# Side-chain changes in a nanobody against Thiomicrospira dihydrofolate reductase

A methionine at the very start of the chain marked the site on dihydrofolate reductase from Thiomicrospira, a surface made mostly of loops, against which a nanobody (VHH) was designed. All structures and binding outcomes described here were computed from predicted interfaces rather than measured.

Target sequence: MKLEQAIVITGAGQRIGLALAQHLLAQGDYPLVFTYRTRKPGVEALLDAGAVGFQVDFNQADAVASLMSRLTEQVGSMRALIHNASLWWPDSEPNALQKQFDVHVRAPYELNQACLPLLQACDGPNKDIISISDARVVQGHPAKIAYMATKAALENMTLSFAQAFAPAVKVNAIAPALLTFHPQDSAEYRQARFDRLLLPMEPGAEVLCQAVDYLLDSPYTTGTIMSLDGGSRLVGQRLDSNK

Starting nanobody: QVQLVESGGGLVQAGGSLRLSCAASGRTDSTKGMGWFRQAPGKEREIVGAIRFKHGITYYADSVRGRVTISRDYAQNTVYLQMNSLKPEDTAVYYCAAAEAYYYFLSGRGLDGFYWGQGTQVTVSS

Predicted starting complex, target first:
């Protein structure tokens, strides 16, 4: 028997993708399928917990076709497709734009189209595509030009696919700010980040998990880019009014 | 421990309808879904369908899709299988199953991880 009503998450071997995958597994509602580039301890944890994993490098031209050949052998229907695979390259690196385009734009575009029959085959009223973007897309960033451009493209594709796949599939994006600090981050760095939030906290991956749960359960949310940024984009407006 | 008791089996003519019931008792607070399997003579036990208790989301096997409906009575802790347009190939022993994780019904894990009822016979005559 193939997996039915599977949730597929790209790039779930570490960090927020791993936390999200573990959250969905712990709920016990849907079979979990994930992709990873590098076999890290988080990959082993998901496999031991009963998830099905595929090693994929989305910078390879045939990556999606190869993944779909293997995926369709094991998955009969898809509850949700979550585009979490992400890559940051400095603008100074050769092919930075193309490498980030491959991961943030080309792979989601190709996967959405290739997975539509599996999403349509899923029982129940709700089928979802959810993309993980970045809260700073609306502002841009001078040191992350290619990265932000490709995330902006991903957000626009979310709007277009929401229209194209309606009413069968809901299509949304979540745009988080920094959710967890690196263990090596200084107390001064952490405080500087808190000072730029309306809600000063380190929220952890849990807030992403809550947002995904909402989108999966909602029958009425499609075509949205949901900010999870503690209000950081608005802090300048608040400070200006006090000067 | 969960205990499951099926009822409602019997003999029916092709094209007819039948409703099976499965009453759950015991430690039902740890189960996240219930479903139905069937086993025809000389065949392996196969899934018919399942219902997830959270939000009532259902799954149906292709062989019965469009002809069966699974529903739940939360007050009586009972799950129903409504079968319509019955065919002779639907003749089987029907087993109620419960699971602590709903995805067990969806994953091809075989028969492990379920609590089972004793089964009820359904016979469809031509």
């Amino acid at each position: 028997m193939k997996l039915e009503q599977a949730i597929v998450i790209t790039g779930a071997g570490q960090r927020i993708g791993l936390a999200l995958a573990q959250h969905l597994l712990a709920q016990g509602d849907y079979p979990l399928v994930f992709t990873y580039r590098t076999r890290k301890p988080g990959v082993e944890a998901l496999l031991d917990a009963g998830a099905v994993g595929f090693q994929v490098d989305f910078n390879q031209a045939d990556a999606v076709a190869s993944l779909m050949s293997r995926l369709t052998e094991q998955v009969g229907s898809m509850r949700a497709l979550i585009h979490n695979a992400s890559l940051w390259w400095p603008d100074s690196e050769p092919n930075a734009l193309q490498k980030q385009f491959d991961v943030h734009v080309r792979a989601p575009y190709e996967l959405n189209q290739a997975c539509l029959p599996l999403l349509q085959a899923c029982d129940g009223p709700n089928k979802d595509i959810i993309s993980i973007s970045d809260a700073r897309v609306v502002q841009g960033h001078p040191a992350k030009i290619a990265y932000m451009a490709t995330k902006a493209a991903l957000e626009n594709m979310t709007l277009s696919f929401a229209q194209a796949f309606a009413p069968a599939v809901k299509v949304n994006a979540i745009a988080p700010a920094l959710l967890t600090f690196h263990p090596q981050d200084s107390a001064e760095y952490r405080q500087a980040r808190f000072d730029r939030l309306l809600l000063p906290m380190e929220p952890g991956a849990e807030v992403l998990c809550q947002a995904v749960d909402y989108l999966l359960d909602s029958p009425y949310t499609t075509g949205t880019i949901m900010s999870l940024d503690g209000g950081s984009r608005l802090v300048g407006q608040r400070l200006d009014s006090n000067k | 421990q969960v205990q499951l008791v099926e009822s409602g089996g019997g003999l029916v003519q092709a094209g007819g309808s039948l409703r099976l019931s499965c009453a759950a008792s015991g430690r039902t607070d740890s189960t996240k879904g219930m479903g139905w399997f069937r086993q025809a003579p000389g065949k392996e036990r196969e899934i018919v369908g399942a219902i997830r208790f959270k939000h009532g989301i259902t799954y149906y096997a292709d062989s019965v899709r469009g002809r069966v409906t699974i529903s739940r009575d939360y007050a009586q802790n009972t799950v129903y299988l409504q079968m319509n347009s019955l065919k002779p190939e639907d003749t089987a022993v029907y087993y109620c199953a419960a699971a602590e994780a709903y995805y067990y019904f969806l994953s091809g894990r075989g028969l492990d991880g379920f609590y089972w009822g004793q089964g009820t016979q359904v016979t469809v005559s031509s």

Numbering is sequential along each chain and follows no antibody scheme. In the starting model, the binder's CDR3 formed backbone hydrogen bonds with target Glu4 and Gly28. CDR2 met target Met1, Glu4, Gln5, Asp29 and Tyr30, while framework residues Tyr60 and Arg65 engaged target Asp123.

## Round 1: F105Y and L106I

Two CDR3 residues changed together. Phe105 had only grazed target Met1, whereas Leu106 had packed against target Glu4, Gln5 and Pro31 and shared a backbone hydrogen bond with Glu4.

Within the binder, the F105Y and L106I changes greatly decreased predicted affinity for the target. No reliable binding pose emerged, and this round could not separate the two effects. The starting design remained the current lead.

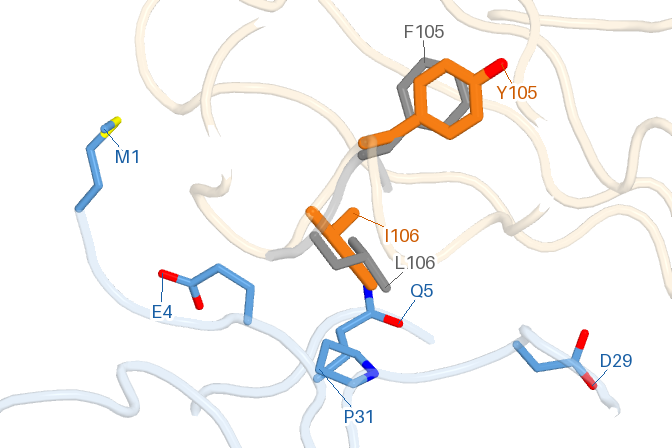
F105Y and L106I beside target Met1, Glu4, Gln5 and Pro31, with old side chains in gray, new ones in orange and target residues in blue. The close-ups each come from a single predicted structure, whose polar contacts are dashed; the text follows the consensus of the predictions, so the two can differ.

## Round 2: Y103A

Tyr103 in CDR3 had rested against target Gly28, Tyr30 and Pro31, its backbone hydrogen-bonded to that of Gly28.

The model judged Y103A beneficial, and the variant became the current lead. Ala103 kept the backbone bond and the packing on Tyr30 and Pro31. Elsewhere, binder Lys54 gained a salt bridge with target Asp217, and binder Ala101 met Gly28. A methyl group apparently sufficed here, and removing the ring may have let the nanobody settle more favorably.

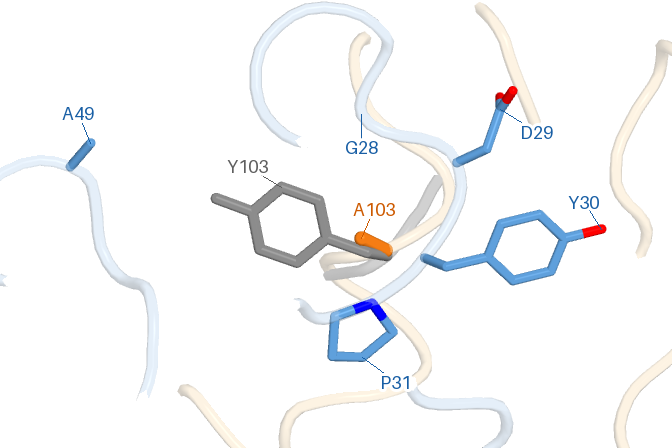
Y103A beside target Gly28, Asp29, Tyr30 and Pro31.

## Round 3: L106I

L106I was next made alone, replacing the CDR3 leucine that lay against target Glu4, Gln5 and Pro31.

For L106I, predicted binding was much lower, and the current lead was kept. The nanobody could not be placed with confidence, so this change may also account for round 1. Isoleucine branches closer to the backbone than leucine, which may have spoiled the fit and disturbed the backbone bond to Glu4.

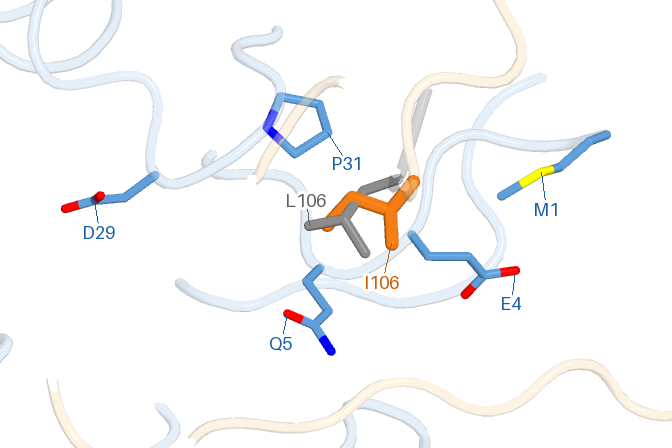
L106I beside target Glu4, Gln5 and Pro31.

## Round 4: Y102P and Y104G

In CDR3, Tyr102 had shared a backbone hydrogen bond with target Gly28, while Tyr104 had made no lasting target contact.

The computed effect of Y102P with Y104G was favorable, and both were carried forward. Pro102 only brushed target Gly28 and Asp29, and Gly104 stayed unengaged. Binder Lys32 gained a hydrogen bond to the backbone of target Gln27. Binder Arg52 traded its salt bridge with Asp29 and its hydrogen bond to target Tyr30 for a hydrogen bond to target Gln5, and binder Ala101 lost its packing on Gly28. Proline restricts a backbone and glycine frees it, so the pair may have reshaped the loop, but neither could be credited alone.

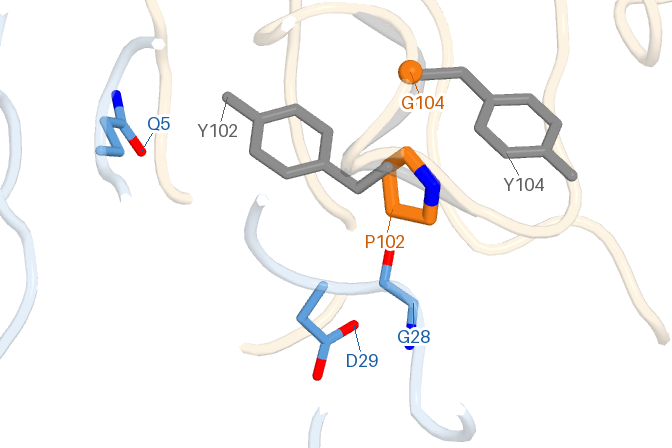
Y102P and Y104G with target Gln5, Gly28 and Asp29.

## Round 5: G108S

Gly108 in CDR3 had lain just within reach of target Met1.

Adding a small polar side chain through G108S weakened predicted binding, and the change was dropped. Ser108 packed against Met1, and binder Lys32 gained a salt bridge with target Asp29. These added contacts did not explain the loss; the loop may prefer a conformation more accessible to glycine.

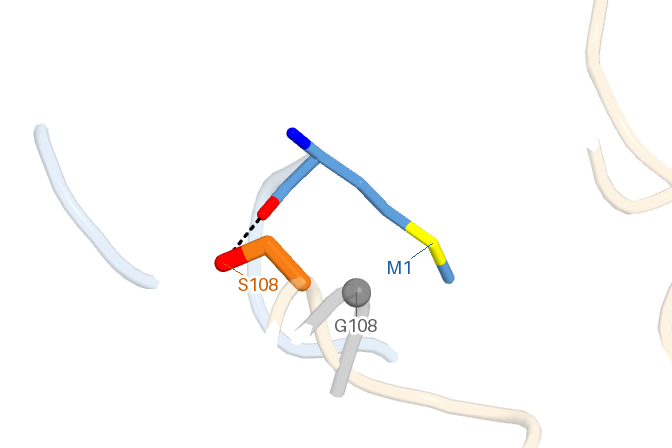
G108S beside target Met1.

## Round 6: A103W

Binder Ala103, which packed against target Tyr30 and Pro31 and bonded to the Gly28 backbone, was replaced with tryptophan.

The A103W change sharply decreased modelled affinity, leaving the current lead in place. No dependable pose was found. Since alanine had already outperformed tyrosine, the still larger indole was probably too bulky for this close backbone approach.

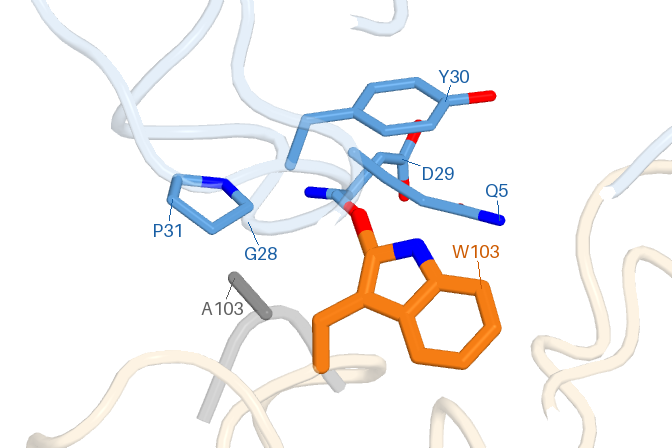
A103W beside target Gly28, Tyr30 and Pro31.

## Round 7: K54P

Lys54 in CDR2 had formed a salt bridge with target Asp217, a helix residue.

The K54P variant was predicted to be strongly detrimental and was set aside. Its placement on the target was uncertain. Proline removes the positive charge and constrains the backbone, and either effect could have been responsible.

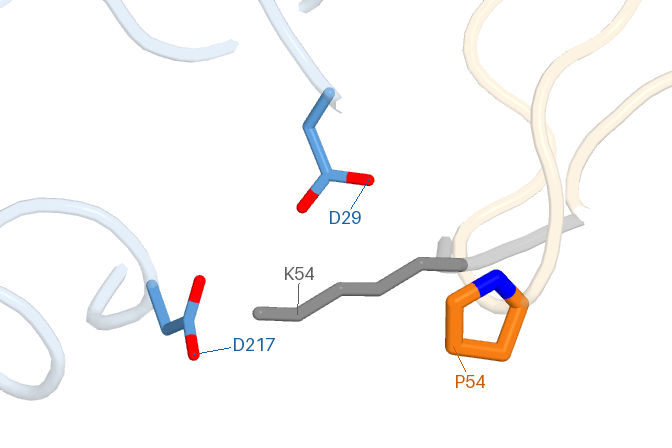
K54P laid onto the earlier design's pose, with target Asp29 and Asp217.

## Round 8: A103I

Isoleucine replaced binder Ala103, whose contacts were with target Gly28, Tyr30 and Pro31.

For A103I, computed binding was far lower, so alanine stayed. The model gave no trustworthy pose. A branched aliphatic group had now fared poorly too, suggesting that size mattered more here than aromatic character.

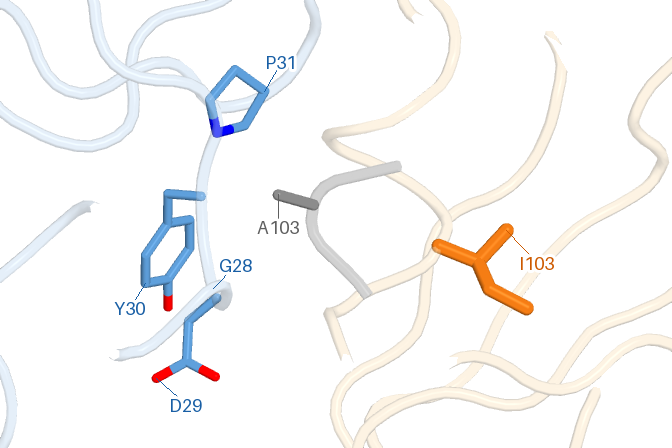
A103I laid onto the earlier design's pose, with target Gly28, Tyr30 and Pro31.

## Round 9: L106H

Histidine was introduced at binder Leu106, which sat against target Glu4, Gln5 and Pro31.

The predicted effect of L106H was severely detrimental, and the current lead stood. The complex had no well-defined arrangement. A flat, polar imidazole probably could not reproduce the nonpolar packing of leucine; taken with L106I, this pointed to a strict shape requirement.

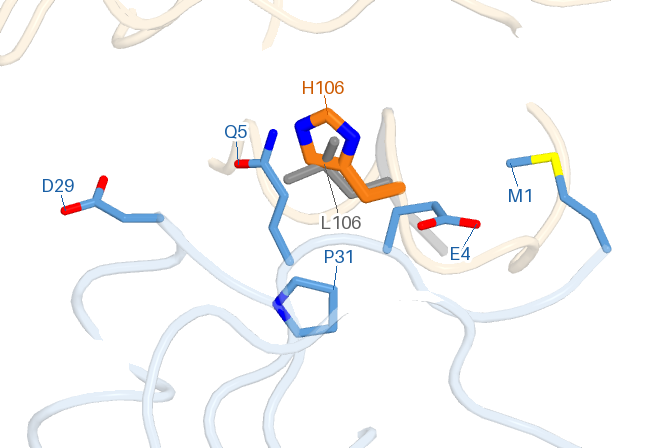
L106H beside target Glu4, Gln5 and Pro31.

## Round 10: Y59K

Tyr59 in CDR2 had packed against target Met1 and Glu4.

Introducing a positive charge through Y59K greatly weakened predicted binding, and tyrosine was retained. No convincing pose remained. Although lysine could in principle pair with Glu4, the broad ring seemed more useful against the target's N-terminal segment than a flexible, charged chain.

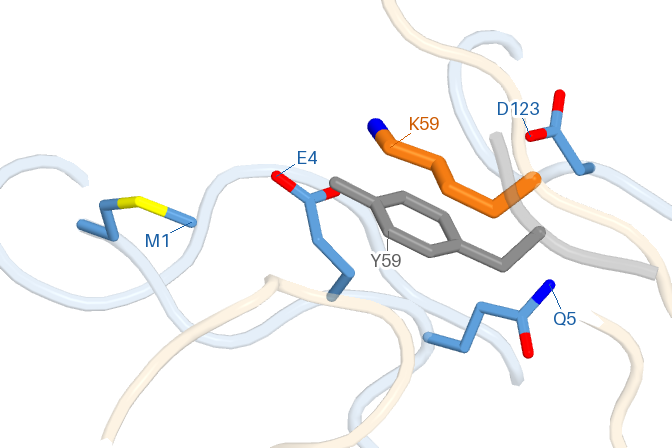
Y59K beside target Met1, Glu4, Gln5 and Asp123.

## Round 11: T58S and Y59D

In CDR2, Thr58 had hydrogen-bonded through its backbone to target Gln5, and neighboring Tyr59 had covered target Met1 and Glu4.

Together, T58S and Y59D steeply decreased expected affinity, and neither was kept. The binding geometry could not be established. Serine can make the same backbone bond, whereas aspartate removes the ring and brings negative charge near Glu4. Y59D was therefore the likelier cause, though it was not isolated.

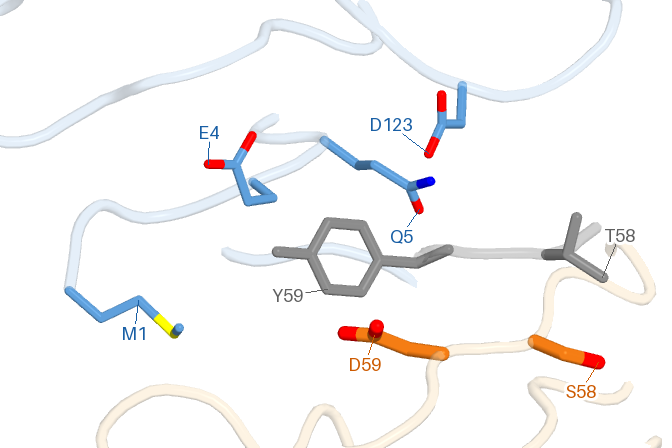
T58S and Y59D beside target Met1, Glu4, Gln5 and Asp123.

## Round 12: I57S

Ile57 in CDR2 had packed against target Gly124 and Pro125.

The model rated I57S beneficial, and it joined the current lead. Ser57 gave up that packing and only skimmed target Tyr30, while binder His55 gained packing against target Asp217. The smaller residue may have let CDR2 sit better against Asp217, outweighing the lost nonpolar contact.

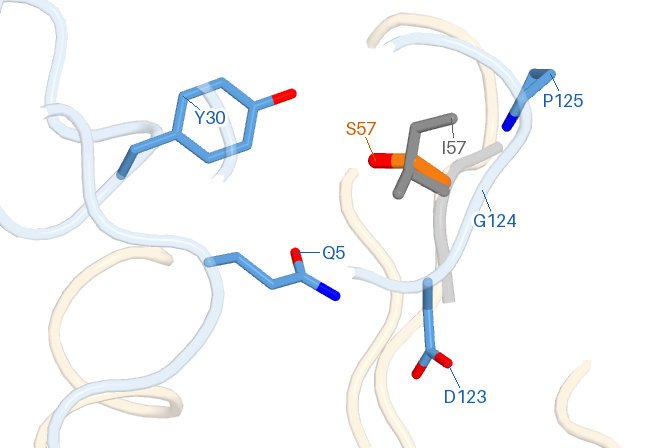
I57S with target Tyr30, Gly124 and Pro125.

## Round 13: L111Y

Leu111 in CDR3 had made no persistent contact with the target.

For L111Y, predicted binding was lower, and leucine was kept. Tyr111 did not engage the target either, so the contacts offered no explanation. An indirect effect on CDR3 shape was possible.

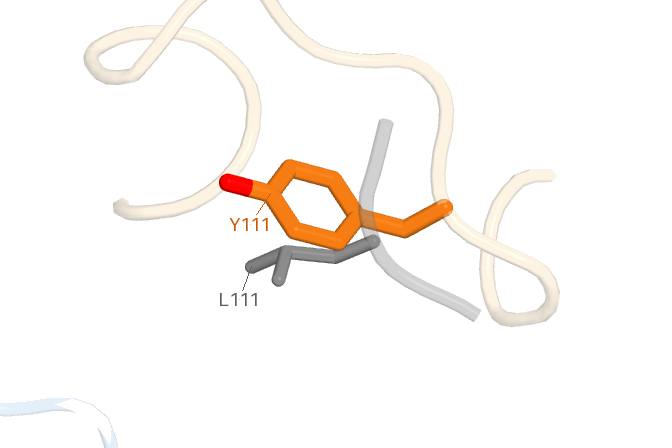
L111Y, with no target residue close enough to be drawn.

## Round 14: S57G and Y59P

In the current lead's CDR2, Ser57 lightly touched target Tyr30, and Tyr59 packed against target Met1, Glu4 and Gln5.

The modelled effect of S57G with Y59P was highly detrimental, and both were discarded. Gly57 had no stable contact, and Pro59 merely grazed target Asp123. Binder Lys54 and His55 lost their salt bridge and hydrogen bond to target Asp217, and binder Arg52 left target Tyr30. New contacts from binder Lys32 to target Asp29 and binder Ser107 to target Pro31 did not compensate. Loss of the ring and distortion of CDR2 were plausible causes, but the changes were not separated.

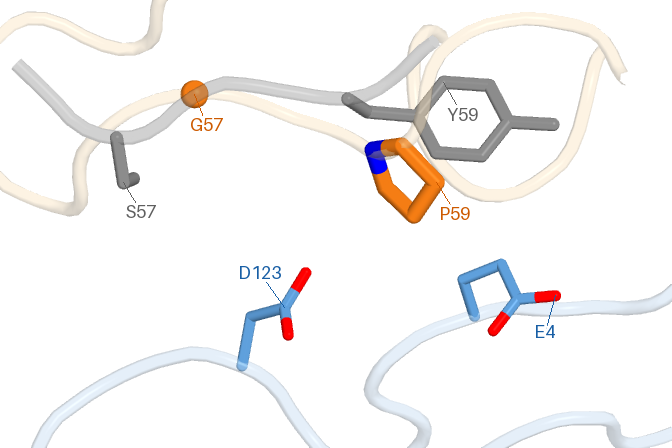
S57G and Y59P with target Glu4 and Asp123, the old binder laid onto the new pose.

## Round 15: G108S and L111Y

Two earlier CDR3 changes were combined. Gly108 had made marginal contact with target Met1, and Leu111 had no regular partner on the target.

Pairing G108S with L111Y greatly weakened computed binding, and the current lead was unchanged. Ser108 only brushed Met1 and Tyr111 remained unengaged, leaving the loss unexplained by contacts. Each change had been unfavorable alone, and their costs may have accumulated.

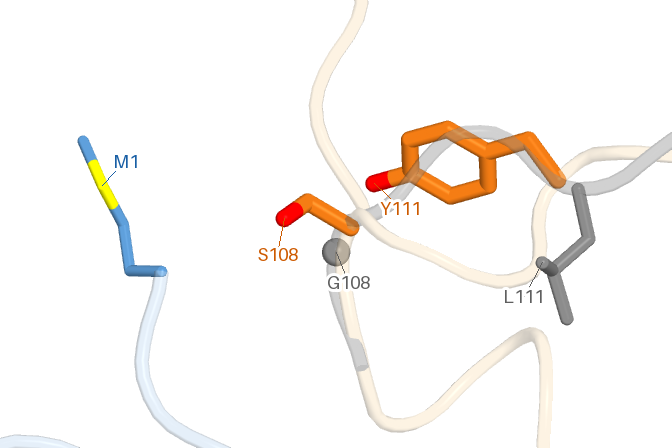
G108S and L111Y with target Met1.

## Round 16: R52Y

Arg52 in CDR2 had hydrogen-bonded to target Gln5 and the backbone of target Asp29, while packing against Asp29 and Tyr30.

The R52Y change greatly decreased predicted affinity and was not adopted. No reliable pose was obtained. Tyrosine probably could not replace the flexible reach and hydrogen-bond donors of arginine, or its positive charge beside an acidic residue.

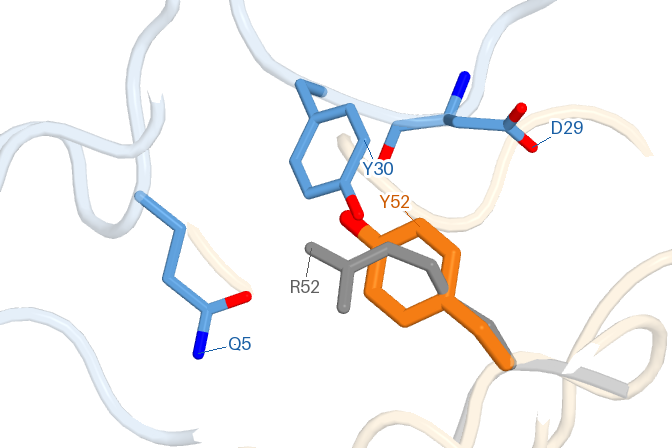
R52Y laid onto the earlier design's pose, with target Gln5, Asp29 and Tyr30.

## The final design: I57S, Y102P, Y103A and Y104G

The best design was the lead established in round 12. Its predicted binding was far better than that of the starting nanobody, and its interface was modelled with confidence.

Final sequence: QVQLVESGGGLVQAGGSLRLSCAASGRTDSTKGMGWFRQAPGKEREIVGAIRFKHGSTYYADSVRGRVTISRDYAQNTVYLQMNSLKPEDTAVYYCAAAEAPAGFLSGRGLDGFYWGQGTQVTVSS

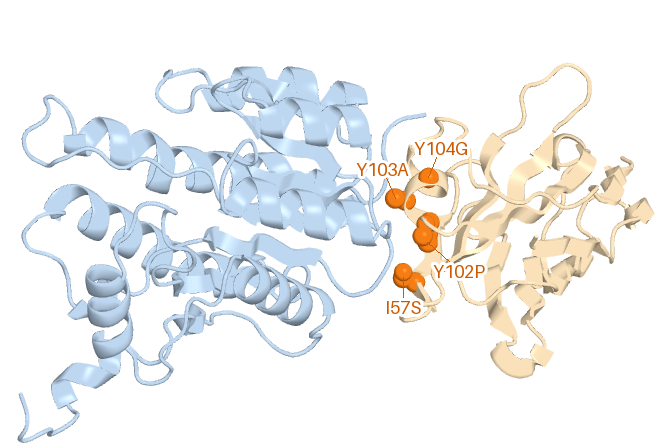
The whole final complex, with the target in pale blue, the binder in pale orange and the side chains that differ from the start as orange spheres.

## What the predictions favored against this target

At the target's N-terminal segment, the predictions favored an aromatic ring at binder position 59, against Met1, Glu4 and Gln5, and leucine at position 106, against Glu4, Gln5 and Pro31. Beside target Gly28 to Pro31, they favored a small residue at binder position 103, with alanine flanked by Pro102 and Gly104. Serine was preferred to isoleucine at position 57, and glycine to serine at 108.

Around this core, the favored binder offered basic and polar groups to acidic target residues: Arg52 at Asp29, and Lys54 and His55 at Asp217. Binder Tyr60 and Arg65 held target Asp123, Lys32 bonded to target Gln27, Thr58 bonded to target Gln5, and Ile47 packed against target Met1, although these residues and His55 were never varied individually.

The predictions argued against bulk at binder position 103, isoleucine or histidine at 106, charged residues or proline at 59, proline at 54, and tyrosine at 52 or 111. They favored keeping Arg52, Lys54, Tyr59 and Leu106 while trimming selected large side chains nearby.